Designing a minibinder against ribosomal protein uL22

A phenylalanine sits on a helix of the large ribosomal subunit protein uL22 from Fusobacterium nucleatum, an aromatic ring in a site otherwise rich in lysine, arginine and aliphatic side chains. Here a 94-residue minibinder is edited against that site, and each mutant is made from the best version so far, the working design. All structures and changes in binding described here come from computation, not from measurement.

The target sequence is: MEAKAITRFVRLSPRKARLVADLVRGKSALEALDILEFTNKKAARVIKKTLSSAIANATNNFKMDEDKLVVSTIMVNQGPVLKRVMPRAMGRADIIRKPTAHITVAVSDEQ

The starting binder is: SAAMMRLIIRLILIVIAILSYFYKLADRYKKKGSKGSKKLRKRAFRIIEPLNKIESYLFKRLEEEDRKANPEEPDYPDDDDKDDEAYFRRRMNQ

Here is the predicted structure of the unmutated complex.
């Protein structure tokens, strides 16, 4: 079966986060941790933390063997886009859009 | 192709991981003169830095491919690339 973890409302571009997610989909959980450790992208740090949580859920709650875990599901869903008004010189104001994402990672020991 | 670019990125990351692990392991076992350790870090950085640049280039190409394949997905500007660059520089200086 699957054990999962979700990190919601992450200040990341869903498109860019998905590119990192694609690197680790289907890989063994331990290999995925190594890939993410050395990927120099902001999203890699968040995905690694989410994956670590999924692994911990698998081992603690489902008694799965960490060495047999595979990243069975990884999804990056679009979250709300935050809009901020940023004052600029000479009475002008800019609207700054900050994307957010929801990252779901599931691990499975099925072969 | 996108699959090929992802494979190349994974291979680059494996090489970087091996170099980083070997350097850190050798540095700990020596425990001799911090100057020797700094020289080793500089040599490792000379190999890792071009690999990180190739990785960044390939990620940019993957982003362009994704943008073409998913044109309806909104694409908002963000500071992720600047944050990544600053983080990389800090890691290499430590």

The phenylalanine is the target's F38, and the binder's first helix meets it with L13, I16, A17 and S20. On the second helix, binder F59 nestles among target L19, V20, L23, T39 and K41. The binder's acidic loop and third helix face the target's R15, K16, K41 and K42.

How do Y21K and D83E alter the interaction with the target? The predicted interaction is probably diminished, so the starting design stays. In the first helix, K21 forms a salt bridge to target D34 where tyrosine had no steady contact. In the third, E83 keeps the bridge to target K42 and also reaches R45. However, the second helix loses contacts with target K16, L19 and N40, which may outweigh those gains.

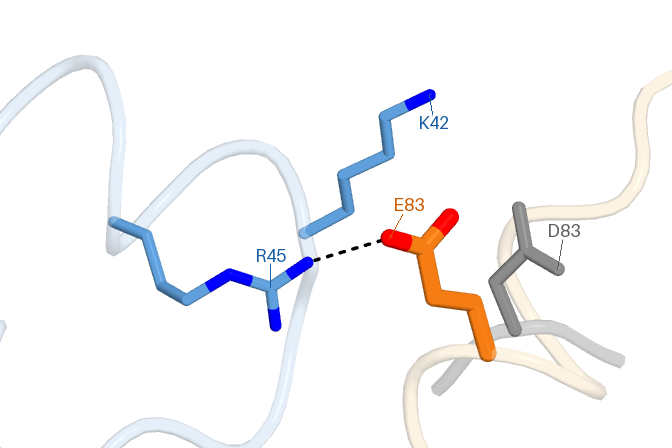
The D83E edit, with the old side chain in gray, the new one in orange, and target K42 and R45 in blue. Here and below, any dashes link polar atoms that lie close in one sampled model; the text counts only contacts that most of the models share.

Is the mutant with R67Y and N70Q an improvement over the working design? No, it is predicted to be a large step backward and is dropped. Binder R67, on the second helix, lies against target R15 despite their like charges, and loop residue N70 grazes target R15 and R18. The mutant cannot be placed reliably on the target, so there are no new contacts to explain the loss.

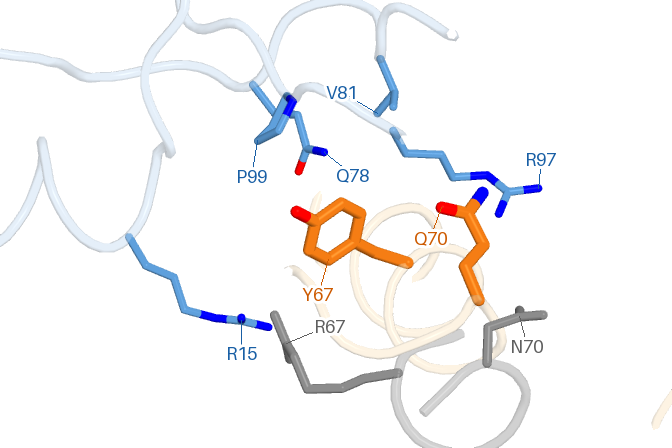
R67Y and N70Q, with the old binder laid onto the new pose, near target R15, Q78, V81, R97 and P99.

Is binding diminished in the mutant with S20K and Y87E? No, predicted binding is enhanced, and both edits enter the working design. Like the serine before it, K20 in the first helix touches target F38, but it also hydrogen bonds to that residue's backbone. In the third helix, E87 keeps tyrosine's contact with target R45 and adds a salt bridge. Each edit adds a polar interaction to an existing contact, and either could account for the gain.

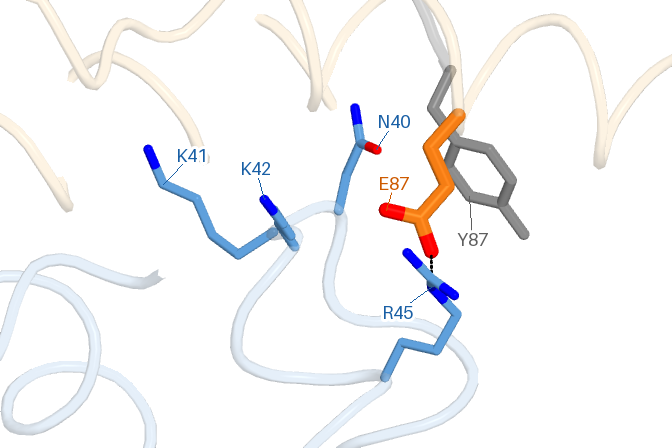
Y87E beside target N40, K41, K42 and R45.

What do Y21K, A44I, D78T and D83E do to the interaction? They leave it about the same in the prediction and are not kept. Binder K21 and E83 gain salt bridges to target D34 and K42, while T78 in the loop gains a hydrogen bond to target K16 and touches P99. Position 44 stays out of contact. Losses elsewhere, including binder R91's hydrogen bond to the backbone of target E37, may cancel the gains.

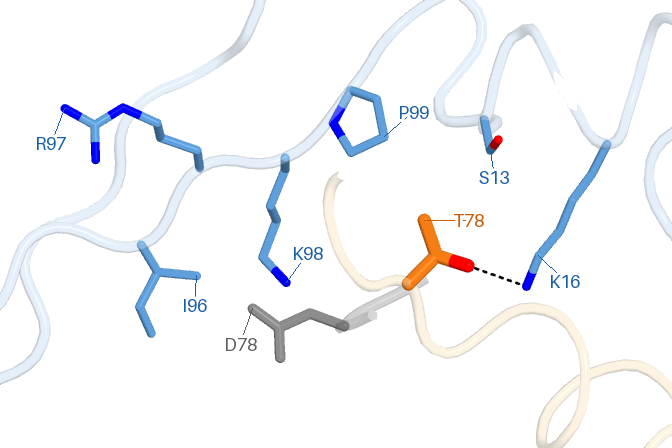
D78T among target S13, K16 and I96 through P99.

Do R10K, Y21K, D80E and R89E improve on the working design? Yes, a slight improvement is predicted, and all four are carried forward. K10 preserves arginine's contacts with target D22 and L23, while K21 stays against target F38 and pairs with D34. In the third helix, where D80 only brushed target K16, the longer E80 bridges to K16 and K41 and hydrogen bonds to the backbone of K42. Binder E89 finds target R88. Better charge pairing is a plausible cause, though no edit is isolated.

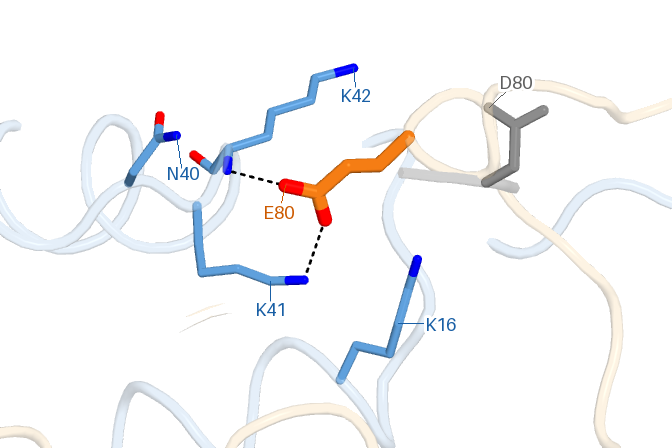
D80E with target K16, N40, K41 and K42.

Is binding diminished by N52M and P77M? Yes, predicted binding is greatly diminished, and the mutant is discarded. On the second helix, position 52 loses its faint contact with target N40, while M77 in the loop only skims the target, as proline did. The binder shifts, and its K10 loses the salt bridge to target D22. The small local changes do not readily explain so large a drop.

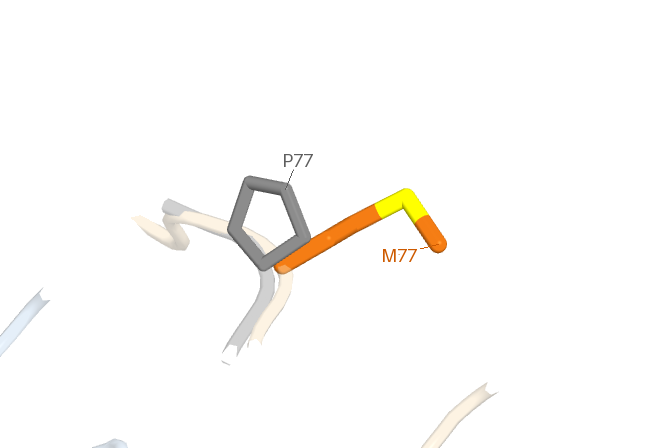
P77M, with no target residue close enough to be drawn.

How does the interaction respond to I12L, K21F, E80D and E89R? The modelled interaction is diminished, so the working design stands. F21 still touches target D34 and F38 but cannot form a salt bridge. D80 gives up target K16 and K41 for L12 and S13, and R89 loses the pairing with target R88. Binder position 12 has no steady contact either way. The lost charge pairs may be responsible.

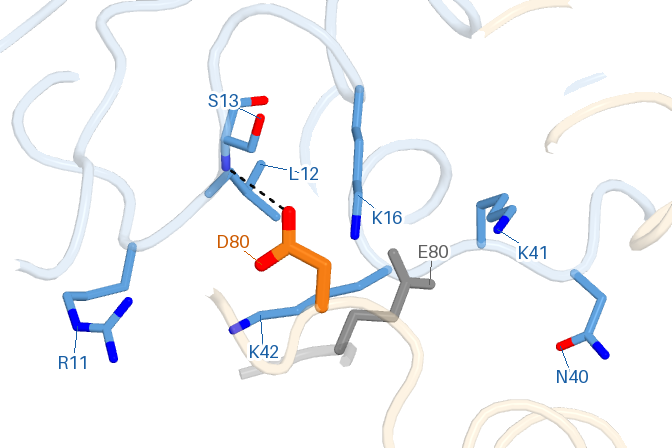
E80D amid target residues including L12, S13, K16 and K41.

Is the mutant with K10R, P77E, E80D and F88L an improvement? No, it is computed to be on par and is set aside. R10 makes the same contacts as lysine, and binder position 88 remains without a steady partner. D80 loses the bridges to target K16 and K41, but E77 gains one to target K98 and binder D66 regains one to target R18, perhaps an even trade.

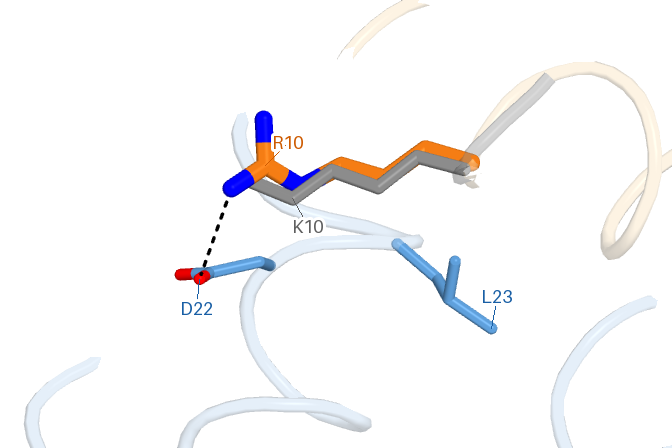
K10R next to target D22 and L23.

Do N70W, E73W, D78W and E85Y diminish binding? Yes, by a large margin in the prediction, and none is kept. In the working design's loop, N70 and E73 make backbone hydrogen bonds with target R15, E73 pairs with target R18, and D78 pairs with target K16. Binder E85 has no steady contact. No dependable placement emerges for the mutant, but bulky aromatics in place of polar and acidic residues plausibly suit this basic surface poorly.

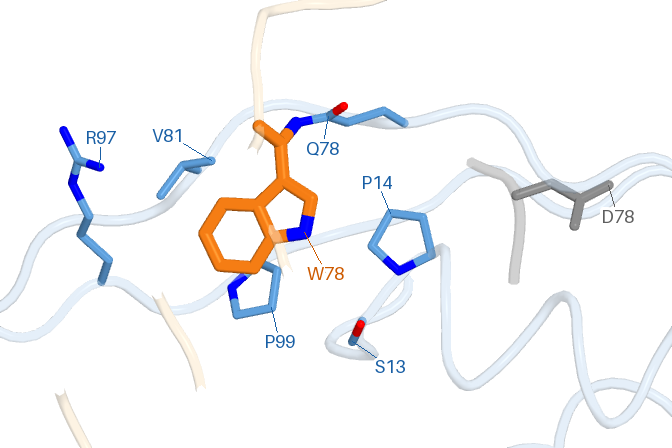
D78W, with the old binder laid onto the new pose, near target S13, P14, Q78, V81, R97 and P99.

How do I14D, K21I, F59Y and P77Y change the interaction? It is predicted to be diminished, and the working design is unchanged. In the first helix, D14 trades hydrophobic contact with target L23 and I35 for a salt bridge to K27, and I21 loses the bridge to target D34. Y59 brings a hydroxyl into a largely greasy patch and loses touch with target T39. Y77 gains contacts with target I96, R97 and K98, apparently too little to compensate.

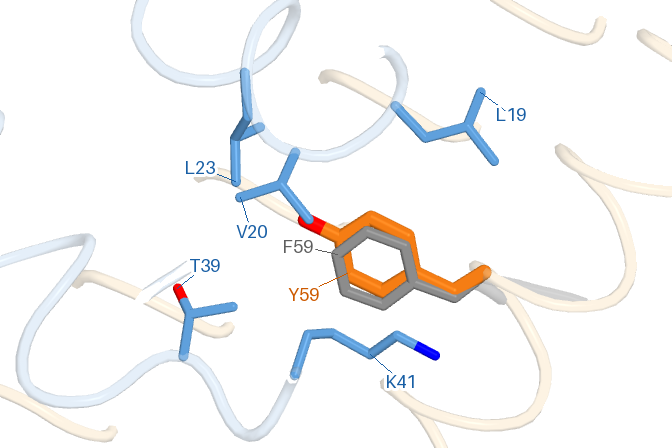
F59Y among target L19, V20, L23, T39 and K41.

Does the mutant with K20W, F59Y, E63D and D84I improve on the working design? No, it is computed to be a long step backward and is dropped. The edits replace K20, which bonds to the backbone of target F38, along with F59 in the hydrophobic patch, E63 against target K16, and D84, which has no steady contact at this stage. The mutant's position on the target is too uncertain to show which change matters.

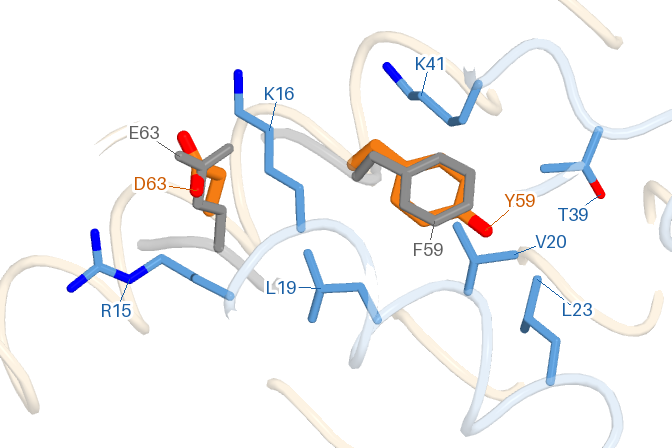
F59Y and E63D with target residues including R15, K16, L19 and L23.

Is binding diminished with K10R, K20S, K21F and E80D? Yes, it is expected to be weaker, so these edits are left behind. S20 loses the hydrogen bond to target F38, F21 has no steady contact, and D80 loses the bridges to target K16 and K41. The binder shifts, leaving R10 near the like charge of target K27. K10R and E80D also appeared in a mutant that was on par, which suggests, without proving, that positions 20 and 21 matter more here.

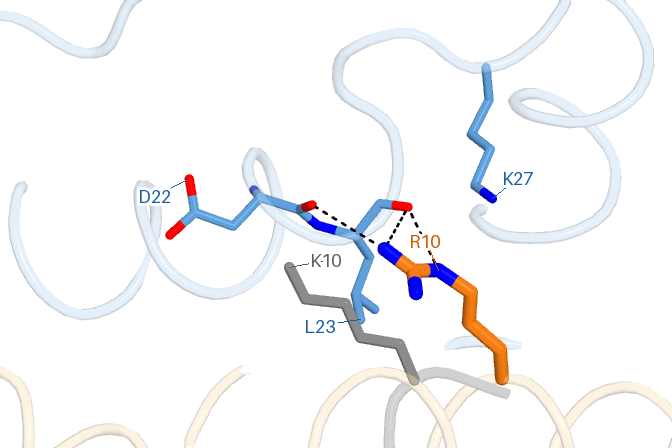
K10R, with the old binder laid onto the new pose, beside target D22, L23 and K27.

What effect do F45K and K82E have on the interaction? They leave the predicted interaction essentially unaltered and are not adopted. Position 45, on the binder's second helix, has no steady contact before or after. E82 in the third helix gains a salt bridge to target K98, so an extra charge pair evidently does not guarantee a gain.

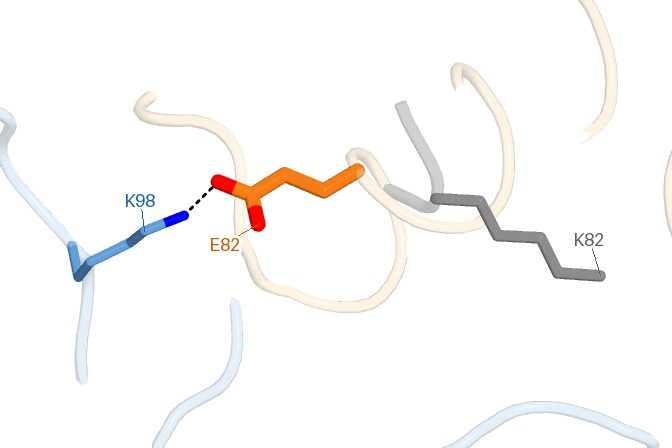
K82E with target K98.

Is the mutant with K24F, D27L, R28K and D83E an improvement? Yes, it is a predicted improvement and becomes the working design. In the first helix, F24 replaces lysine against target F38, setting one aromatic ring by another, while positions 27 and 28 stay off the interface. E83 gains a salt bridge to target K42. Earlier mutants containing D83E brought no gain, which makes F24 an appealing explanation, but it is never tested alone.

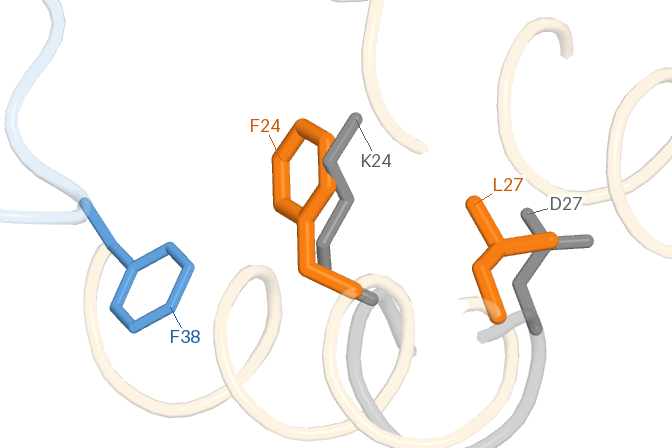
K24F and D27L with target F38.

That mutant is the best design overall, with a confidently modelled interface and far better predicted binding than the start. It carries R10K, S20K, Y21K, K24F, D27L, R28K, D80E, D83E, Y87E and R89E.

Its sequence is: SAAMMRLIIKLILIVIAILKKFYFLALKYKKKGSKGSKKLRKRAFRIIEPLNKIESYLFKRLEEEDRKANPEEPDYPDDEDKEDEAEFERRMNQ

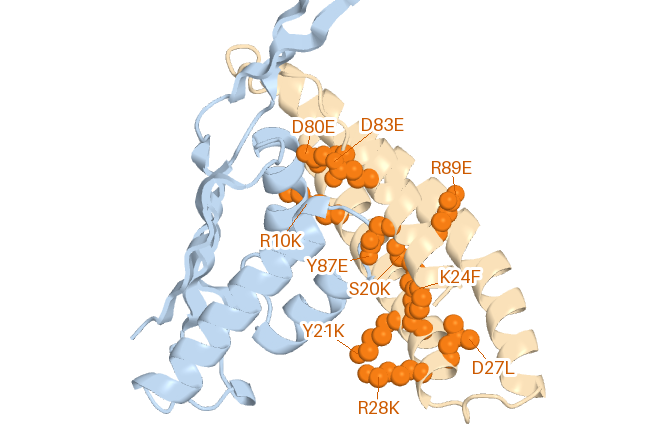
The whole final complex, with the target in pale blue, the binder in pale orange and side chains that differ from the start as orange spheres.

The predictions favor a binder that surrounds target F38: a small A17, an aromatic F24, and lysines at 20 and 21 that lie against it while reaching its backbone and target D34. They also favor keeping hydrophobic side chains at binder positions 13, 14, 59 and 62 over the target's L19, V20, L23 and I35. The basic part of the target is best met with acids, with binder D66, E73, D75 and D78 facing target R15, K16 and R18, and binder D81, E83 and D84 facing target K41 and K42.

Because the edits come in groups, the cautions are inferences too. The predictions disfavor crowding the acidic loop with large aromatics, putting polar groups at binder positions 14 and 59, and giving up the lysines at 20 and 21. Even modest contacts deserve care, since the paired edits at binder positions 52 and 77, and at 67 and 70, bring some of the largest predicted losses.